# A nanobody against a Bacteroidota ATPase

The starting design was a 125-residue nanobody whose three binding loops, CDR1 to CDR3, lay across the loops, a strand and a helix of an ATPase from Bacteroidota. The target sequence may represent a single domain of that protein.

Target: MKKYILSLLTVVALTLNSTAQSKITETSIEVDGLCGMCKQRIENAAYLPGVKKVNWDKETHQLDLVFRNDKVSKKDIIASINTAGHDVKGAIASDEQYANIHGCCRYRDEGLRANNGLGDALCNKEKK

Starting design: EVQLVESGGGLVQPGGSLRLSCAASGFPLSRYAMYWVRQAPGKGLEWVSEISGALAKTKYPQSVRGRFTISRDNAKNTLYLQMNSLRPEDTAVYYCAKLDPYYDNRNILDALDVRGQGTLVTVSS

Here is the predicted structure of the unmutated complex.
């Protein structure tokens, strides 16, 4: 039996590329932060009208997003995160925006970054 | 206008070193994720270093880790790539690029704004 005969008998559907465009976007972006308070702030900022799911991981700094791309853009989400004081890779918050976050959440501070596990404890003490 | 001008390439023997420069104008380097990418003859683009964030965090693929060092001088608005222990497979045109963080694509190479003419690095005996 010849190998190419088996290949020629396979009806390969070359229509794998024709699907309706999804109005749902799933993506991840890198967002700097230290702690559970940062998680709340980042996720609250990212949860604009049209966003379906948000999840920021403090260990990986990845913000997973699911959103209606016909209702909200990635640019709008990033801008909201920056306004809340959090850097996104490639689009950092202004110094004024960053200065508004709680002292325990100052992720640009190398001392706080080095003591990441301590960041949760410090943020709990600074809650008011 | 955004401009990126690469320089510092040349011919070097295996095991040698080179330092590449990328002069940026029209935007502050410190506010963006910046990359060095390369294109070997007959190949596609490959990223070889990243620097990003206010604290200049760096990342490298395994192929260059420990041999290449990305850095930036914010006062001169210049990006650098120090390449040590060069190998023949490092032969390529090297480009610096700015990340477009708004590009909705998981492939980093598609989100990179490559503008310069590049600088040729040839590693040969």
């Amino acid at each position: 039996m010849k190998k190419y005969i088996l290949s020629l008998l396979t009806v390969v559907a070359l229509t794998l590329n024709s699907t309706a465009q999804s109005k749902i976007t799933e993506t991840s972006i890198e967002v700097d932060g230290l702690c559970g308070m940062c998680k709340q702030r980042i996720e609250n900022a990212a949860y604009l009208p049209g966003v379906k799911k948000v999840n920021w991981d403090k260990e990986t700094h990845q913000l997973d997003l699911v959103f209606r791309n016909d209702k909200v853009s990635k640019k709008d989400i990033i801008a909201s995160i920056n306004t809340a004081g959090h850097d996104v890779k490639g689009a950092i918050a202004s110094d004024e925006q960053y200065a508004n976050i709680h002292g325990c959440c100052r992720y640009r501070d190398e001392g706080l970054r080095a003591n990441n596990g301590l960041g949760d404890a410090l943020c709990n003490k600074e809650k008011k | 206008e955004v401009q990126l001008v690469e320089s510092g390439g040349g011919l070097v023997q295996p095991g040698g070193s080179l330092r590449l420069s990328c002069a940026a104008s029209g935007f502050p380097l410190s506010r963006y994720a910046m990359y060095w990418v390369r294109q070997a003859p007959g190949k596609g683009l490959e990223w070889v270093s990243e620097i990003s964030g206010a604290l200049a965090k760096t990342k490298y693929p395994q192929s260059v880790r420990g041999r290449f060092t990305i850095s930036r001088d914010n006062a001169k608005n210049t990006l650098y790539l120090q390449m040590n222990s060069l190998r023949p497979e490092d032969t390529a045109v090297y480009y610096c690029a700015k990340l477009d963080p708004y590009y909705d694509n998981r492939n980093i190479l598609d989100a990179l704004d490559v503008r310069g003419q590049g600088t040729l690095v040839t590693v040969s005996s």

Residues are numbered sequentially along each chain, without an antibody scheme. All structures and effects on binding were computed, so they are plausible estimates rather than measurements.

CDR2 supplied the salt bridges: Glu50 paired with target Lys89, Lys57 with target Glu30 and Asp32, and Lys59 with target Glu30, although Lys59 also lay near the like charge of Lys89. Binder Ala54 and Leu55 rested against target Arg108, while Arg31 of CDR1 leaned on target Ile92. In CDR3, Pro101 covered target Gly90 and Ala91, Tyr102 lay against Lys75 and Ile78 of the target helix, and Tyr103 made a backbone hydrogen bond to target Lys74.

Each mutant was made from, and compared with, the best design so far, called the reference.

## 1. Tyr103→Glu

Tyr103 of CDR3 had held target Lys74 through a backbone hydrogen bond. Its replacement with glutamate was predicted to be beneficial, and the mutant became the reference.

Glu103 kept the same bond, so the contacts did not explain the gain. A smaller, more polar side chain may have suited a position where the ring had no evident partner.

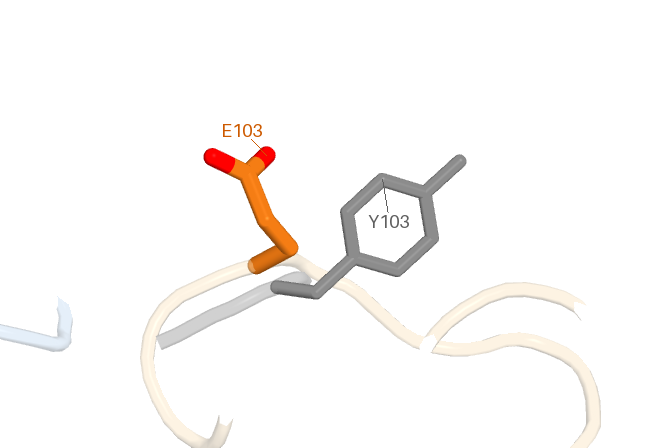
Tyr103→Glu, with the old side chain gray and the new one orange; target residues, blue in the close-ups, are too distant to appear here. In every panel, a dashed line is a polar contact in that particular model; the text goes by what most predictions agree on, which may be fewer bonds.

## 2. Tyr32→Glu

Tyr32 of CDR1 had only grazed target Gly90. With glutamate there, modelled binding was stronger than in the reference, and the edit was carried forward.

Glu32 was just as marginal a contact, but binder Leu99 now packed against target Lys89. The benefit may have been indirect, with removal of the ring letting CDR3 settle closer.

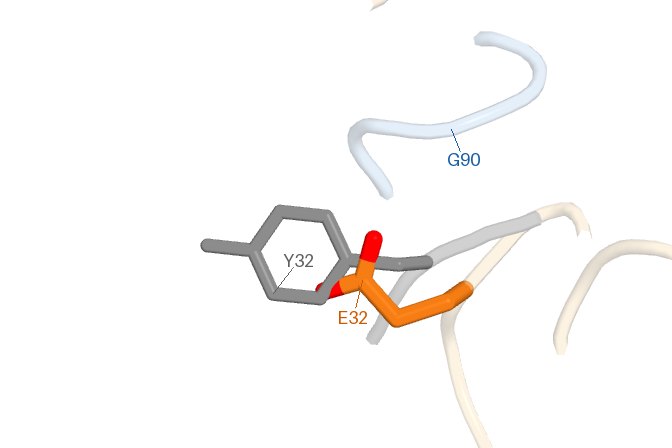
Tyr32→Glu beside target Gly90.

## 3. Glu50→Thr and Leu55→Phe

In CDR2, Glu50 had packed against target Lys89 and paired with its charge, while Leu55 had rested on target Arg108 and Arg113. Following these edits, predicted binding was greatly reduced, and both were dropped.

The mutant could not be placed reliably on the target. Threonine could not supply the salt bridge, and phenylalanine may have crowded the arginines, but the two effects could not be separated.

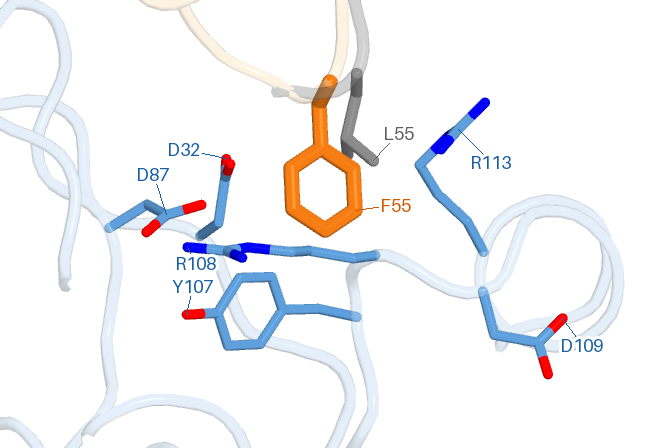
Leu55→Phe, laid onto the reference pose, with target Asp32, Asp87, Tyr107, Arg108, Asp109 and Arg113.

## 4. Tyr102→Leu

Tyr102 of CDR3 had lain against target Lys75 and Ile78. The leucine mutant was expected to bind far more weakly than the reference and was set aside.

Its position on the target was uncertain. Hydrophobicity alone was apparently insufficient: a broad, flat ring probably covered the isoleucine and the lysine's carbon chain better than an aliphatic group could.

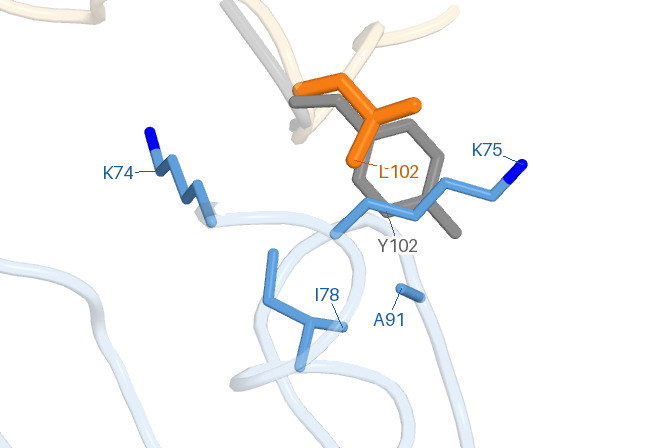
Tyr102→Leu with target Lys74, Lys75, Ile78 and Ala91.

## 5. Glu32→His and Pro101→Leu

Glu32 of CDR1 had skimmed target Gly90. Pro101 of CDR3 had covered target Gly90 and Ala91 and made a backbone hydrogen bond to target Lys74. All told, the double mutant was predicted to bind more weakly, and the reference stood.

The binder shifted, leaving His32 only brushing target Ile92 and Leu101 only brushing target Gly90. Binder Glu50 and Ser52 stopped packing on target Lys89, and Leu55 left target Arg108. In exchange, binder Tyr35 hydrogen-bonded to Lys89, and Ala54 reached target Tyr107 and Arg113. Loss of proline's rigidity could have caused the movement, although neither edit was tested alone.

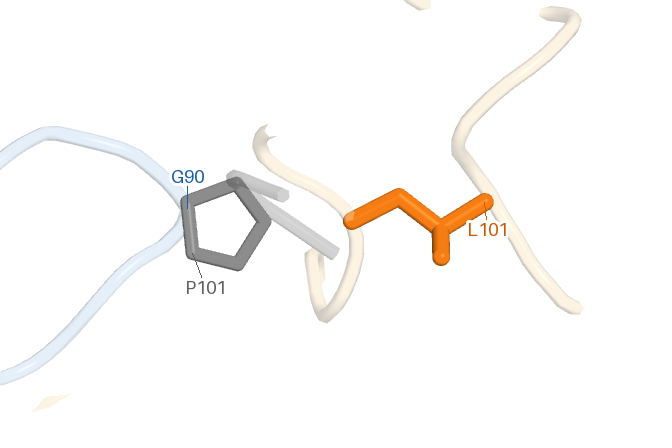
Pro101→Leu near target Gly90, with the old binder laid onto the new pose.

## 6. Leu99→Asp

Leu99 of CDR3 had packed against target Lys89. Aspartate in its place was computed to be highly detrimental and was not kept.

No dependable binding geometry emerged. Although an acid might seem a natural partner for lysine, that charge was already paired with binder Glu50. Aspartate probably removed nonpolar cover while adding a charge that was costly to bury.

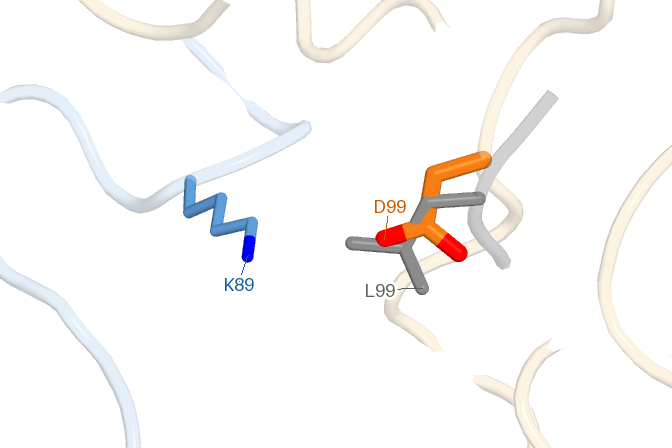
Leu99→Asp beside target Lys89.

## 7. Tyr102→Lys

This edit put lysine in place of the CDR3 ring that had covered target Lys75 and Ile78. The predicted association was far weaker than in the reference, so tyrosine stayed.

The mutant had no well-defined placement. As with leucine, loss of the ring was a likely cause, perhaps compounded by repulsion from target Lys74 and Lys75.

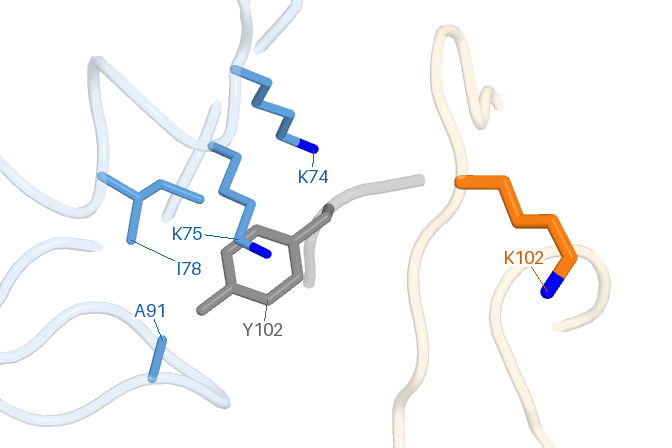
Tyr102→Lys, laid onto the reference pose, with target Lys74, Lys75, Ile78 and Ala91.

## 8. Pro101→His

Binder Pro101 had sat over target Gly90 and Ala91, with a backbone hydrogen bond to target Lys74. Following the edit to histidine, modelled binding was sharply reduced, and the mutant was discarded.

His101 found no lasting partner, and the binder moved. Its Ala54 gained target Tyr107 and Arg113, and its Leu55 traded target Arg108 for Asp32. Binder Ser52 left target Lys89, and Lys57 lost its salt bridge to target Asp32. Both mutants lacking the proline had shifted, suggesting that its compact ring helped seat the whole binder.

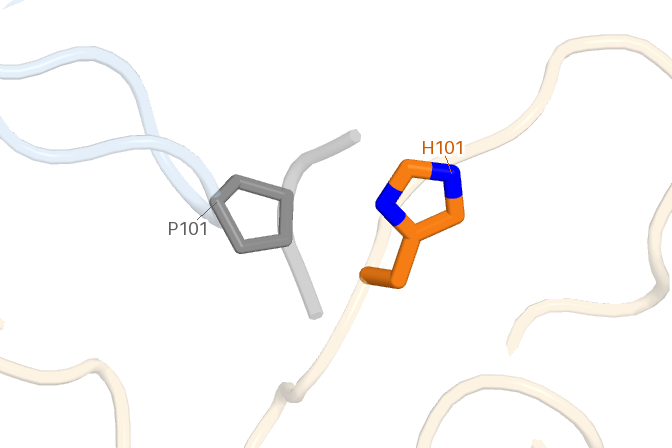
Pro101→His, with the old binder laid onto the new pose and no target residue near enough to draw.

## 9. Arg31→Tyr

Arg31 of CDR1 had leaned on target Ile92. The tyrosine mutant was expected to show much weaker binding than the reference and was not retained.

Tyr31 packed against both Ile92 and Arg108 of the target. However, binder Leu55 lost its hold on Arg108, and Glu103 lost its backbone bond to target Lys74. The ring seemed to gain its new contact at the expense of the other loops.

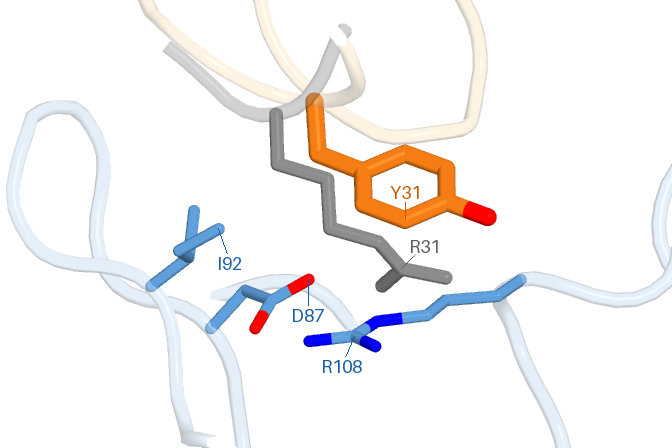
Arg31→Tyr with target Asp87, Ile92 and Arg108, the old binder laid onto the new pose.

## 10. Tyr35→Thr

Tyr35 of CDR1 had made only glancing contact with target Lys89. On balance, the threonine mutant bound more weakly in the prediction, and the reference was unchanged.

Thr35 made no persistent contact, and binder Leu99 came away from Lys89. A new hydrogen bond from binder Lys57 to target His61 and packing of Tyr102 on target Ala91 did not compensate. The tyrosine may have supported the residues around Lys89.

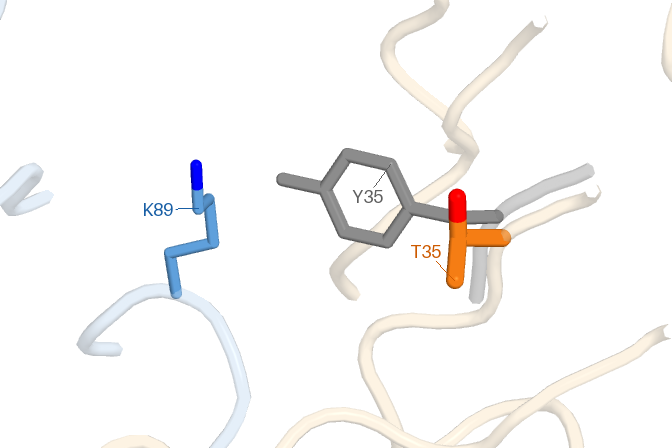
Tyr35→Thr with target Lys89.

## 11. Glu103→Trp

Glu103 of CDR3 had made a backbone hydrogen bond to target Lys74. With tryptophan there, predicted binding went down, and the edit was dropped.

Trp103 scarcely reached Lys74, and binder Pro101 also lost its bond to that residue. Together with the earlier preference for glutamate over tyrosine, this suggested that a bulky ring here hindered the loop's fit.

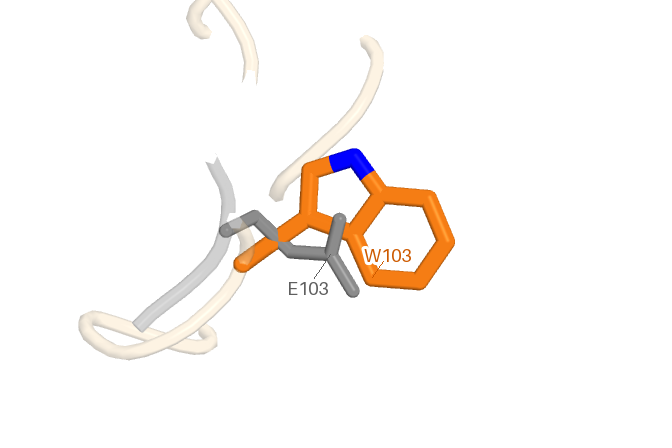
Glu103→Trp, with no target residue close enough to be shown.

## 12. Tyr35→Gln

Glutamine replaced the CDR1 tyrosine that had lightly touched target Lys89. The edit was predicted to be severely detrimental and was not carried forward.

The complex could not be modelled with confidence. Neither threonine nor glutamine had substituted for the ring, which again implied a supporting role. The contacts did not explain why glutamine cost more.

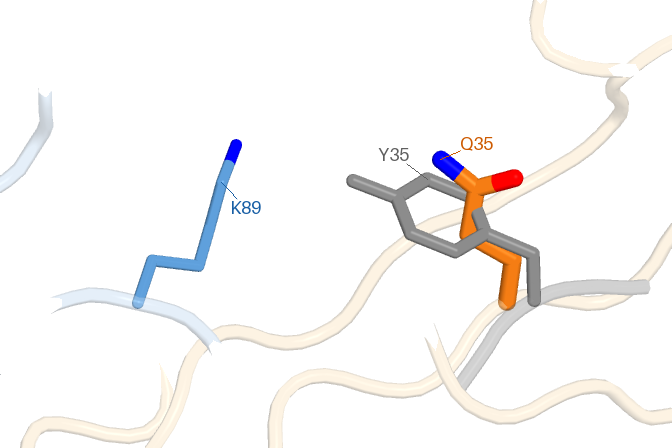
Tyr35→Gln with target Lys89.

## 13. Arg31→Val and Leu99→Ile

Binder Arg31 had rested on target Ile92, and binder Leu99 on target Lys89. In the double mutant, computed binding was far weaker than in the reference, and neither edit was kept.

No trustworthy pose was found. Valine lacked arginine's reach and polarity, and isoleucine's branch near the backbone may have fitted poorly beside Lys89. Either or both could have been responsible.

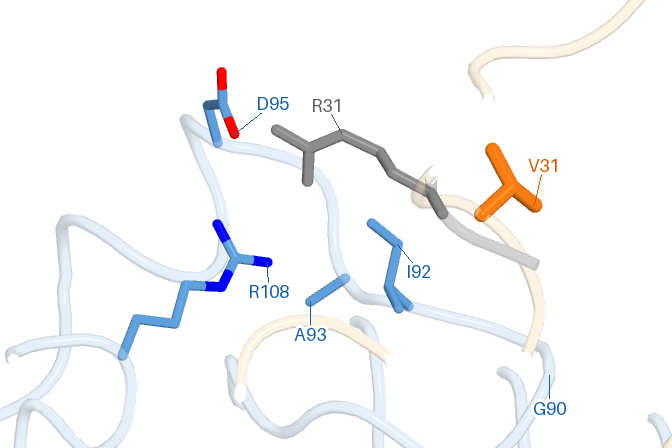
Arg31→Val with target Gly90, Ile92, Ala93, Asp95 and Arg108.

## 14. Arg31→Leu

Here the CDR1 arginine that had lain on target Ile92 was exchanged for leucine. Following the edit, predicted binding was reduced, and arginine stayed.

Like tyrosine, Leu31 touched target Ile92 and Arg108 while binder Leu55 lost Arg108. The pose shifted, parting binder Ser52 from target Lys89 and Lys57 from target Asp32. Binder Tyr35, Ala54 and Leu55 gained contacts with target Lys89, Arg113 and Asp32, respectively. Hydrophobic side chains at position 31 may have favored a poorer seating of CDR2.

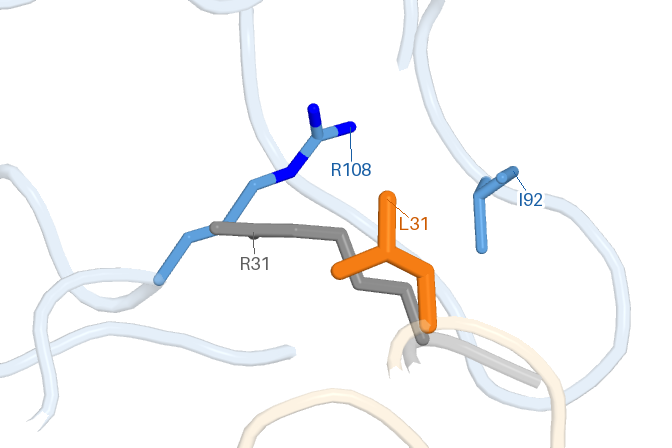
Arg31→Leu with target Ile92 and Arg108, the old binder laid onto the new pose.

## 15. Leu55→Ile

Leu55 of CDR2 had packed against target Arg108 and Arg113. The isoleucine mutant was expected to bind more strongly and became the reference.

Ile55 touched the same arginines, so the contacts offered no clear explanation. Its different branching may have fitted their carbon chains better or steadied the loop without adding bulk.

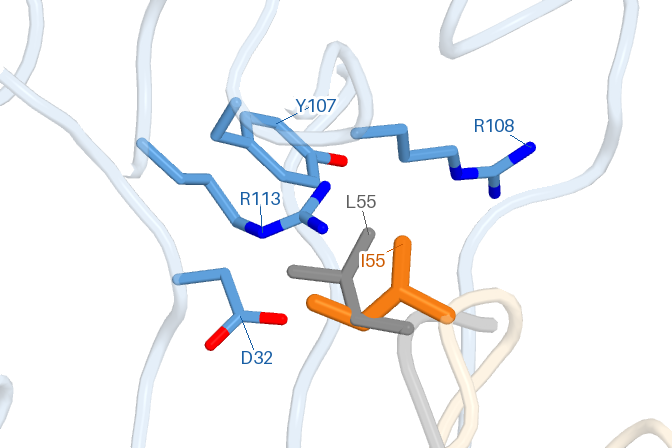
Leu55→Ile with target Asp32, Tyr107, Arg108 and Arg113.

## 16. Glu103→Ser and Asp104→Leu

In CDR3, Glu103 had made its backbone bond to target Lys74, and Asp104 had hydrogen-bonded to target Thr27. Taken together, the edits strengthened predicted binding, and both were carried forward.

Ser103 preserved the backbone bond, while Leu104 gave up Thr27 and packed against Lys74. Binder Arg31 also gained a hydrogen bond to the backbone of target Ile92. Covering the lysine's carbon chain may have outweighed the lost polar contact, but neither edit could be credited alone.

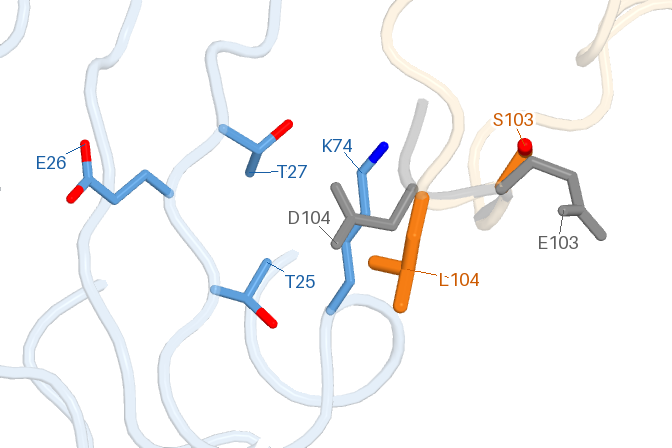
Glu103→Ser and Asp104→Leu with target Thr25, Glu26, Thr27 and Lys74.

## 17. Ser30→Asn

Ser30 of CDR1 had only brushed target Ile92. With asparagine there, predicted binding stayed about the same, and the reference was retained.

Asn30 made equally faint contact, as might be expected for an exchange of small polar residues at the rim.

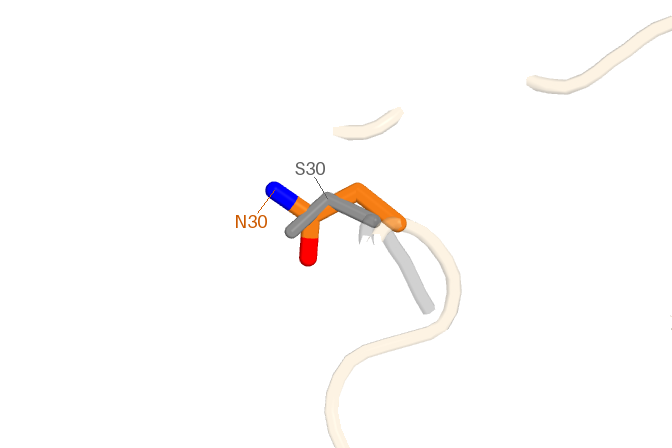
Ser30→Asn, with no target residue near enough to draw.

## The final design

The best design overall was mutant 16, which was predicted to bind far better than the start. It carried Tyr32→Glu, Leu55→Ile, Tyr103→Ser and Asp104→Leu, and its interface was modelled with confidence.

Final design: EVQLVESGGGLVQPGGSLRLSCAASGFPLSREAMYWVRQAPGKGLEWVSEISGAIAKTKYPQSVRGRFTISRDNAKNTLYLQMNSLRPEDTAVYYCAKLDPYSLNRNILDALDVRGQGTLVTVSS

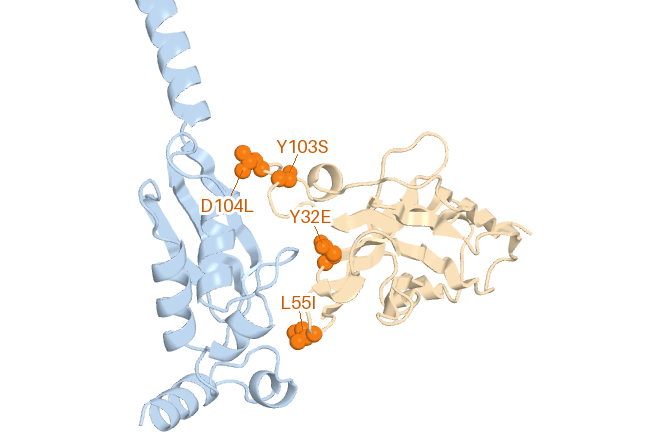
The final complex, with the target pale blue, the binder pale orange and the side chains that differ from the start as orange spheres.

## What the target wanted from a binder

The predictions favored enclosing target Lys89. In the final binder, Glu50 paired with its charge, Tyr35 hydrogen-bonded to it, and Ala33, Ser52 and Leu99 packed around it. Shorter polar residues at position 35 and an acid at 99 were disfavored.

Against the target helix and the Gly90–Ala91 loop, the predictions favored proline at binder position 101 and tyrosine's ring at 102. A small polar residue at 103 with leucine at 104 served best beside target Lys74, while binder Arg106 hydrogen-bonded to the backbone of target Glu26.

In CDR2, the favored design placed Ala54 against target Arg108 and isoleucine at 55 against Arg108 and Arg113. Binder Lys57 and Lys59 met the target's acidic patch of Glu30 and Asp32, although neither was varied. In CDR1, arginine was preferred at 31 and glutamate at 32, while position 30 accepted serine or asparagine.

The predictions argued against hydrophobic replacements at binder position 31, bulky aromatics at 103, and any loss of Pro101 or Tyr102. They gave little reason to seek new contacts that displaced the binder, since every mutant with a shifted pose fared worse.